Biochemist: The target is 4a-hydroxytetrahydrobiopterin dehydratase: MLLPNGWSEVEGRLMREWTFPDFLQAKAFVDAVSELCEVQQHHAEFHFGWGYAIIESYTHDQQCITQLDIDLATAINQLEVEA

The starting nanobody, numbered sequentially, is: QVQLQESGGGLVQPGGSLRLSCSASGSIDSLNLMGWYRQALGKQRELVANINIGGNPNYIDSVKGRFTISRDNAKNMVYLQMNSLKPEDTAVYFCNAFEILYGRSYGVYVYWGQGTQVTVSS

Predicted complex (target, then binder):
């Protein structure tokens, strides 16, 4: 299973962190990812604050990382603001 | 207030090609991300490909090397060139766009087309 660029496997979850200049930009990114999750009908977990966001993806009913997580992470990379 | 209109779907034999087009119209500021999703009968909708405003494409594994997404920002068009089509590519294909506003007036707006049928039959 190939991990999308910038993502890591951490404790059985697909995870990536982004940084931003301020809180509003981090929130805008998280809001965009949230809408993307709804579009793909596969949902991540979010942790964010002033200047950062961390996204984790995991398939609960399979209790592992699946292709659904890989597809979501790949789509999220297209929302990326250069780090 | 953005409307998306797909075209280019149809019936094709395995190994064939189709080119999908999607036109965006209305009050458009910026479509930060445009893409194609598909939904086969009895299945959930899945991403096929997307392309950001800078022209950087992304594909799911099952279509890499066979499908090419592109966009024309001046015309607000997105295209999907589908080559080497397989029966498992049979689905309704939907155009999708994200309008993402940053700053004090931030907001995320998601738009969908009506869908165009692609059928690959032996």
């Amino acid at each position: 299973m190939l991990l999308p660029n910038g993502w890591s496997e951490v404790e059985g979850r697909l995870m990536r962190e982004w940084t931003f200049p301020d809180f509003l930009q981090a929130k805008a990114f998280v809001d965009a990812v949230s809408e993307l999750c709804e579009v793909q009908q596969h949902h991540a977990e979010f942790h964010f604050g002033w200047g950062y966001a961390i996204i984790e993806s995991y398939t609960h009913d399979q209790q592992c990382i699946t292709q659904l997580d890989i597809d979501l992470a790949t789509a999220i990379n297209q929302l990326e603001v250069e780090a | 207030q953005v409307q998306l209109q797909e075209s280019g779907g149809g019936l094709v034999q395995p190994g064939g090609s189709l080119r999908l087009s999607c036109s965006a119209s209305g009050s458009i500021d910026s479509l930060n991300l445009m893409g194609w999703y598909r939904q086969a009968l009895g299945k959930q909708r899945e991403l096929v490909a997307n392309i950001n405003i800078g022209g950087n494409p992304n594909y799911i594994d099952s279509v890499k090397g066979r499908f090419t997404i592109s966009r024309d920002n001046a015309k607000n068009m997105v295209y999907l060139q589908m080559n080497s089509l397989k029966p498992e590519d049979t689905a309704v294909y939907f155009c999708n766009a994200f309008e993402i506003l940053y700053g004090r007036s931030y907001g995320v707006y998601v738009y969908w087309g009506q869908g165009t049928q692609v059928t690959v039959s032996s």

Structural biologist: All structures and effects on binding described here are computed, not measured.

Biochemist: The first step replaces two residues in the nanobody's CDR3, Tyr102 to Leu and Val108 to Thr. What happens?

Structural biologist: Predicted affinity is essentially unchanged, so neither is kept. Position 102 trades a glancing contact with the target's Val81 for equally faint ones with Gln25 and Ala28. Thr108, shaped like valine but more polar, still rests on the target's Ala32 but loses Asp31 and Glu35.

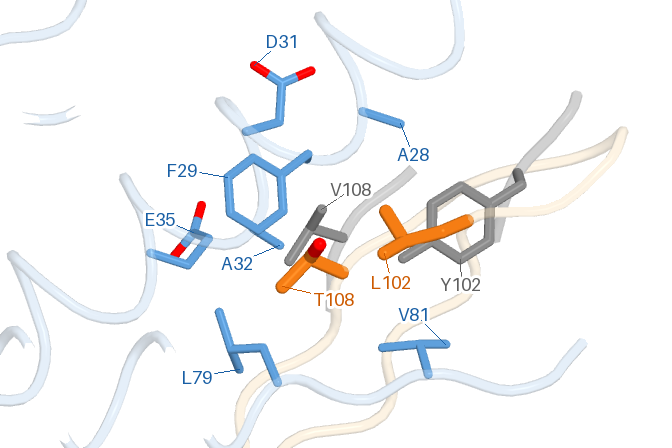
Val108 to Thr and Tyr102 to Leu near target Ala32, Glu35 and Val81, with old side chains gray, new ones orange and target residues blue. These views use one predicted model apiece and draw its polar contacts as dashes; the description keeps to bonds found in a majority of the models.

Biochemist: What about Asn96 to Phe with Tyr106 to Lys, also in CDR3?

Structural biologist: The modelled interface deteriorates, and the pose becomes uncertain. Asn96 only grazes the target's Val39, and Tyr106 its Lys27 and Asp31, so the contacts don't explain the loss. Both stay.

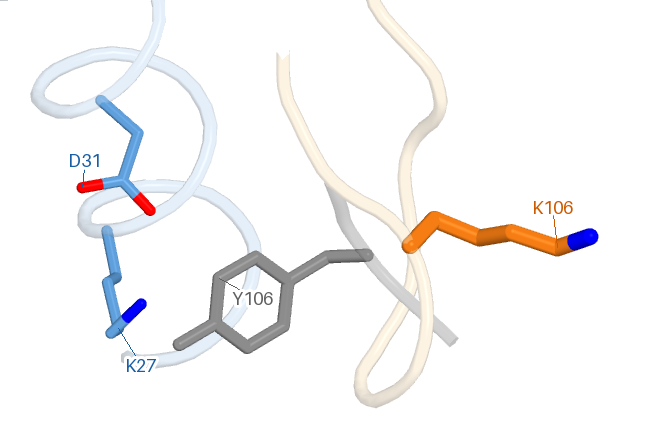
Tyr106 to Lys, with target Lys27 and Asp31.

Biochemist: And Phe98 to Met with Val110 to Ser, in the same loop?

Structural biologist: Predicted binding holds level. Met98 keeps phenylalanine's contacts with the target's Glu35 and Leu36 and swaps Val39 for Ala32, so another hydrophobic side chain seems to fit. Ser110 lies against Glu35, as valine does, and adds a hydrogen bond to it. With no net gain, the starting design remains the running best.

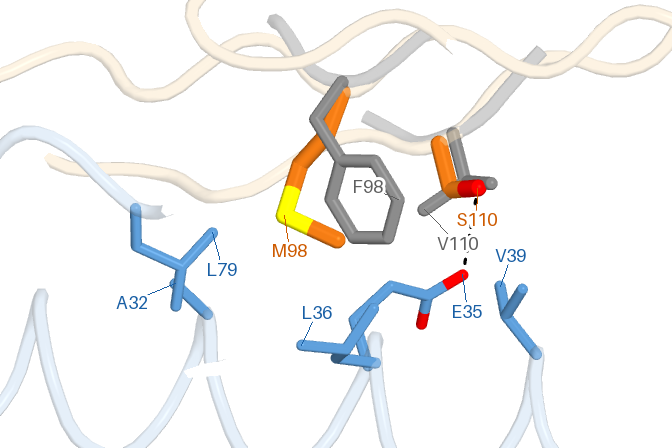
Phe98 to Met and Val110 to Ser, with target Ala32, Glu35, Leu36 and Val39.

Biochemist: How does Asn50 to Ile in CDR2 fare alongside Tyr106 to Gln?

Structural biologist: That design is predicted to bind more weakly, has no reliable placement and is dropped. Isoleucine removes a polar amide beside the target's Gln78, while glutamine removes the aromatic ring near its Lys27 and Asp31. Either could be responsible.

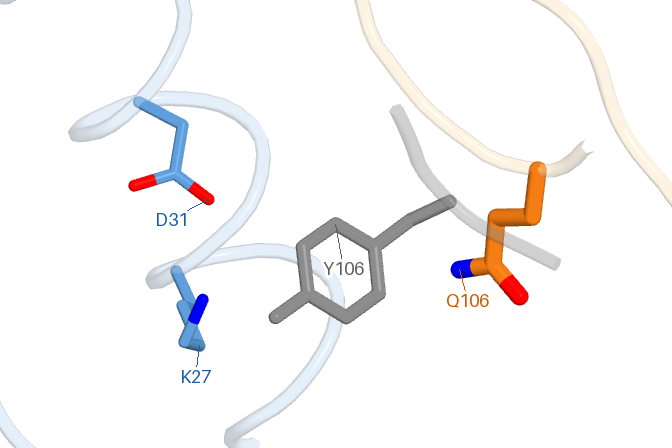
Tyr106 to Gln, laid onto the earlier design's pose, with target Lys27 and Asp31.

Biochemist: Next are Ile53 to Ser and Gly54 to Arg, neighbours in CDR2.

Structural biologist: Predicted affinity increases, giving a new running best. Neither original residue touches the target consistently. Now Ser53 hydrogen-bonds to the target's Glu80 through both backbone and side chain, and Arg54 forms a salt bridge with it. The nanobody's Asn32 and Asn52 also engage Glu80, and its Tyr102 meets Glu82.

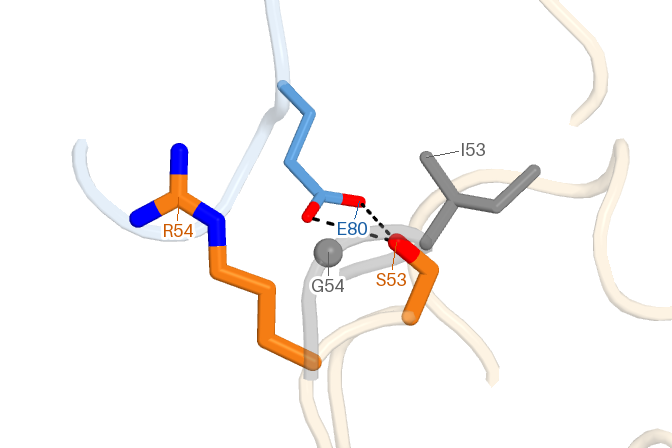
Ile53 to Ser and Gly54 to Arg, with target Glu80.

Biochemist: What if Arg54 goes back to Gly?

Structural biologist: The modelled interface is about as good, although the salt bridge gives way to a faint contact with the target's Glu80. This suggests that Ser53 supplies the gain. An exposed ion pair often adds little, since water already solvates both charges. The running best keeps Arg54.

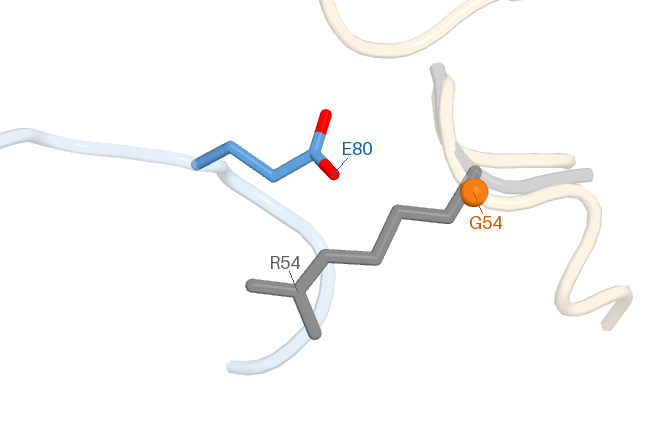
Arg54 to Gly, with target Glu80.

Biochemist: What does Val108 to Lys do?

Structural biologist: Predicted affinity decreases, and the complex is no longer modelled with confidence. Valine sits against the target's Asp31, Ala32 and Glu35. The acids might seem to invite lysine, but close packing on alanine probably suits a compact, uncharged residue better. Val108 stays.

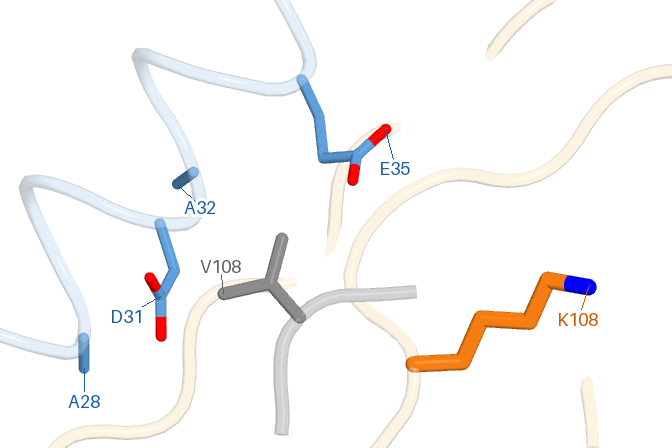
Val108 to Lys, with target Asp31, Ala32 and Glu35.

Biochemist: And Ile100 to Thr, in CDR3?

Structural biologist: It is predicted to bind more weakly, with no dependable pose, and is set aside. Isoleucine only brushes the target's Ala32 and Leu79, so lost contact is a thin explanation. A hydroxyl may be unwelcome beside these nonpolar residues.

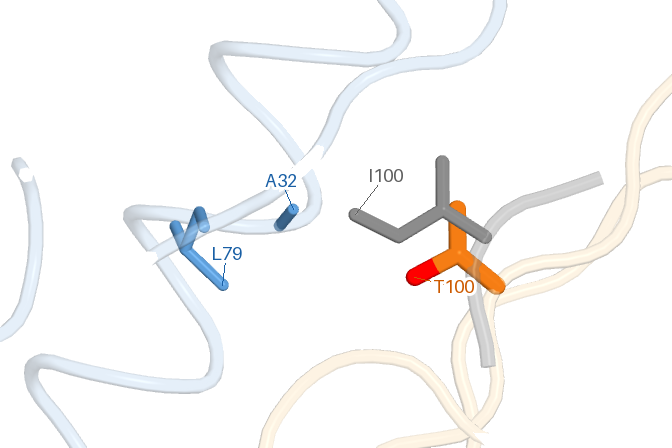
Ile100 to Thr, with target Ala32 and Leu79.

Biochemist: What comes of Asn58 to Thr, in CDR2?

Structural biologist: The modelled interface improves, and Thr58 joins the running best. Asparagine rests on the target's Thr74. Threonine keeps that contact while also packing against Gln78 and hydrogen-bonding to it. Its methyl and hydroxyl groups plausibly suit this partly polar helix surface.

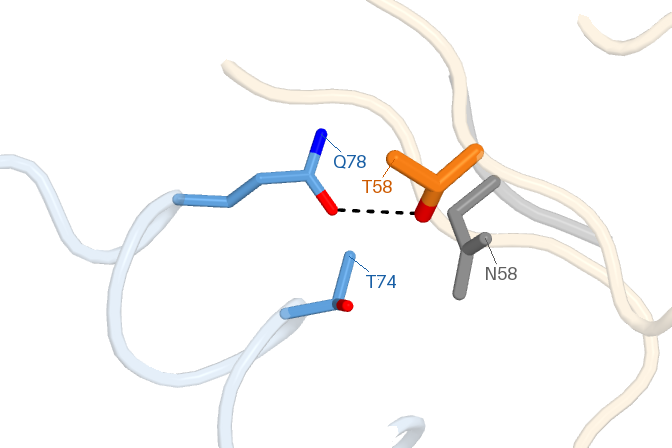
Asn58 to Thr, with target Thr74 and Gln78.

Biochemist: Suppose Thr58 returns to Asn, together with Val110 to Arg.

Structural biologist: Predicted affinity decreases sharply, leaving no trustworthy pose, and the pair is discarded. The reversion removes the threonine that bonds to the target's Gln78, while arginine puts a long, charged chain where valine nestles against Glu35 and Val39. Earlier designs accommodate Asn58, so I suspect crowding by arginine, though this step can't separate them.

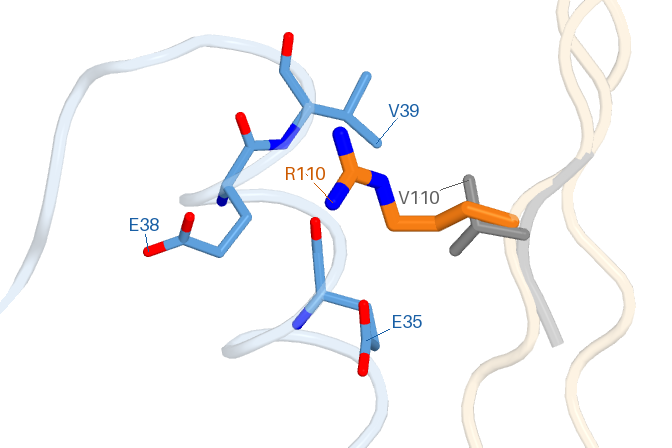
Val110 to Arg, laid onto the earlier design's pose, with target Glu35, Glu38 and Val39.

Biochemist: How about Leu33 to Trp, in CDR1?

Structural biologist: That variant is predicted to bind far more weakly, and its position on the target is unresolved. Leucine fits against the target's Gln78 and Leu79, where an indole ring is probably too bulky. Leu33 is retained.

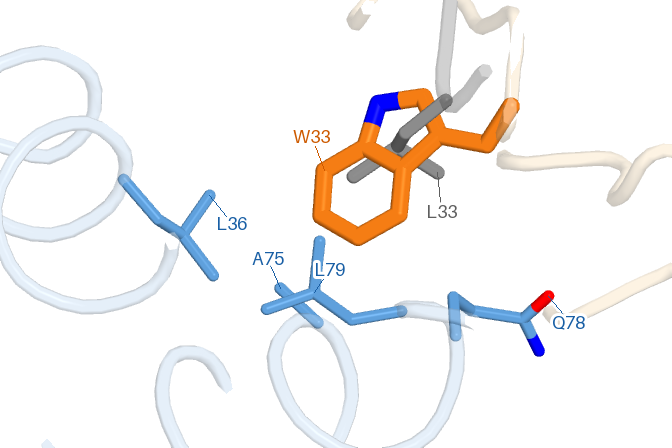
Leu33 to Trp, with target Leu36, Ala75, Gln78 and Leu79.

Biochemist: And Arg54 to Asn combined with Val108 to Trp?

Structural biologist: The modelled interface deteriorates, so neither carries forward. Asn54 has a hydrogen bond to the target's Glu80 in place of the salt bridge. Trp108 keeps Ala32 and reaches Ala28, Leu79 and Val81, but leaves Asp31 and Glu35. Nearby, the nanobody's Tyr106 loses a hydrogen bond to Asp31, and its Val110 loses Val39. Since position 54 tolerates glycine, the likelier cause is tryptophan displacing CDR3.

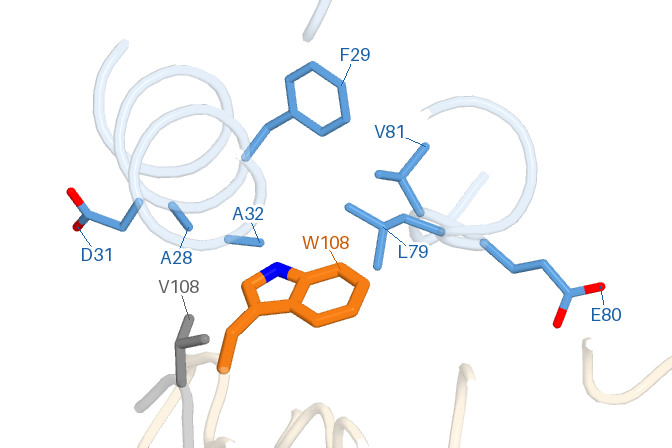
Val108 to Trp, with target Ala28, Asp31, Ala32, Leu79 and Val81.

Biochemist: What about Arg54 to Tyr alone?

Structural biologist: Predicted affinity hardly moves, and Arg54 stays. Tyrosine makes no consistent contact with the target, again suggesting that the salt bridge to Glu80 is dispensable.

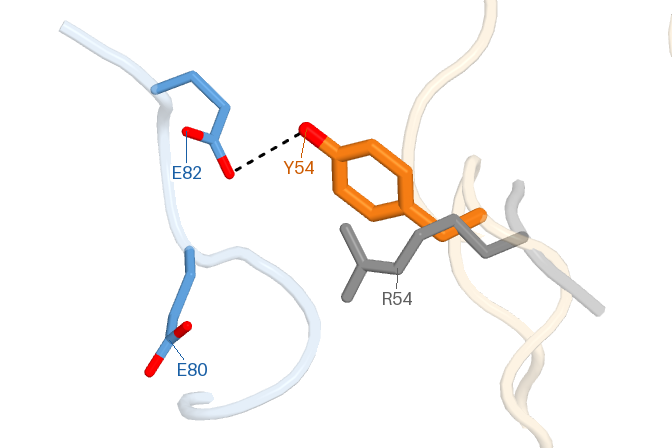
Arg54 to Tyr, with target Glu80 and Glu82.

Biochemist: The next step pairs Ile100 to Gly with Arg104 to Asp, both in CDR3.

Structural biologist: This design is predicted to bind more tightly and becomes the running best. Neither new residue holds a steady contact, but the nanobody's Leu101 now settles on the target's Ala28 and Ala32, and its Phe98 on Leu79. Meanwhile, Tyr106 loses its hydrogen bond to the target's Asp31, and Val108 leaves Glu35. Glycine may let the loop reshape in a way that threonine, branched like isoleucine, cannot. The charge reversal at 104 could also be responsible.

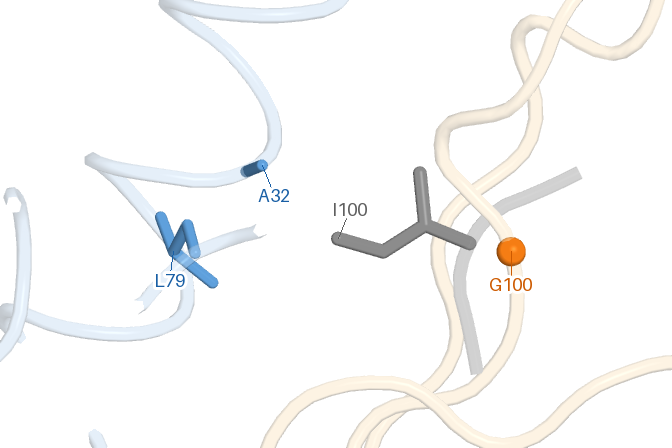
Ile100 to Gly, with target Ala32 and Leu79.

Biochemist: With that loop in place, what does Tyr102 to Leu do?

Structural biologist: Predicted binding is much the same, so Tyr102 remains. Tyrosine skims the target's Glu80 and Glu82, whereas leucine lies against Glu80. The ring appears unnecessary here.

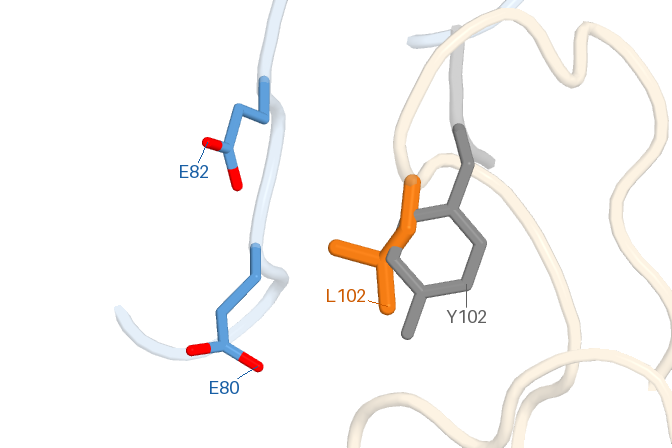
Tyr102 to Leu, with target Glu80 and Glu82.

Biochemist: And Arg54 to Gly together with Val110 to Arg?

Structural biologist: The modelled interface deteriorates severely, with no convincing pose, and both are rejected. The pair removes the salt bridge to the target's Glu80 and the valine lying against its Glu35. Gly54 alone is neutral in an earlier design, and both variants with Arg110 fall steeply, which points to arginine fitting poorly despite the nearby acids.

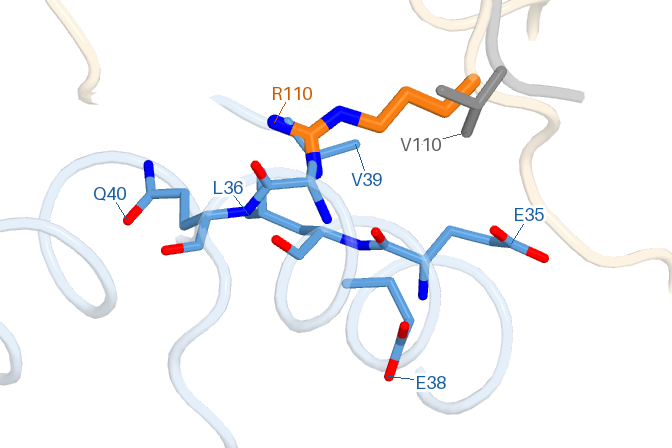
Val110 to Arg, laid onto the earlier design's pose, with target Glu35, Glu38 and Val39.

Biochemist: What happens with Asn52 to Asp, in CDR2?

Structural biologist: Predicted affinity increases, and Asp52 is kept. Asparagine lies against the target's Glu80, whereas aspartate contacts Gln78 and Val81. The nanobody's Asn32 shifts its hydrogen bond from the backbone of Glu80 to that of Leu79, Ser53 loses a hydrogen bond to Glu80, and framework Tyr37 gains one to Gln40. Repulsion between Asp52 and Glu80 may nudge the target's tail into a better arrangement.

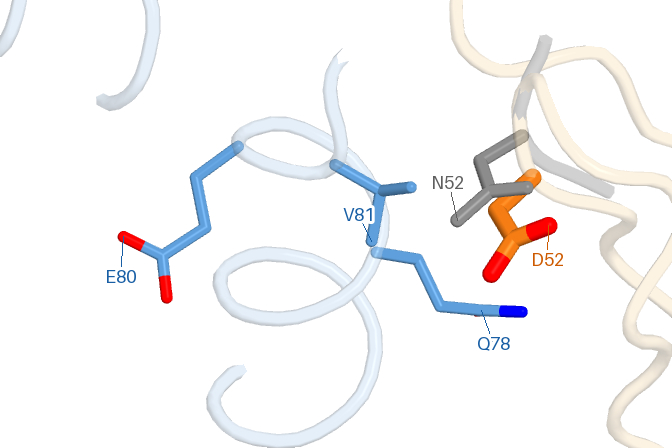
Asn52 to Asp, with target Gln78, Glu80 and Val81.

Biochemist: Which design is best overall?

Structural biologist: This last one, carrying Asp52, Ser53, Arg54, Thr58, Gly100 and Asp104. It has a confidently modelled interface and is predicted to bind far more tightly than the start: QVQLQESGGGLVQPGGSLRLSCSASGSIDSLNLMGWYRQALGKQRELVANIDSRGNPTYIDSVKGRFTISRDNAKNMVYLQMNSLKPEDTAVYFCNAFEGLYGDSYGVYVYWGQGTQVTVSS

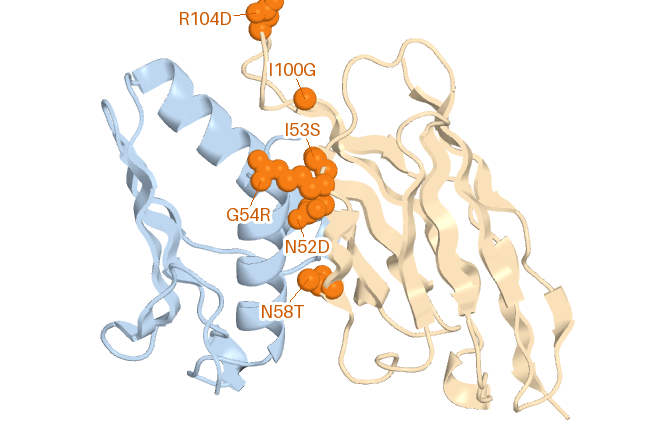
The final complex, with the target pale blue, the nanobody pale orange and side chains that differ from the start as orange spheres.

Biochemist: So what does this target want from a binder?

Structural biologist: The predictions favor hydrophobic side chains over the target's Ala32, Leu36, Val39 and Leu79, supplied by the nanobody's Leu33, Phe98, Leu101, Val108 and Val110. Framework Tyr37, Arg45 and Trp112 hold the region around the target's Val39 and Gln40.

Along the target's C-terminal stretch, the predictions favor small polar residues: Thr58 bonding to Gln78, Asp52 beside Gln78 and Val81, and Ser53 bonding to the backbone of Val81. Gly100 and Asp104 are favored as a pair, while positions 54 and 102 seem permissive.

They disfavor tryptophan at 33, threonine at 100, lysine at 108 and, less certainly, tryptophan at 108, arginine at 110 and replacing Tyr106. Although the target is acidic, adding positive charge brings no clear predicted benefit, and close fit appears to matter more.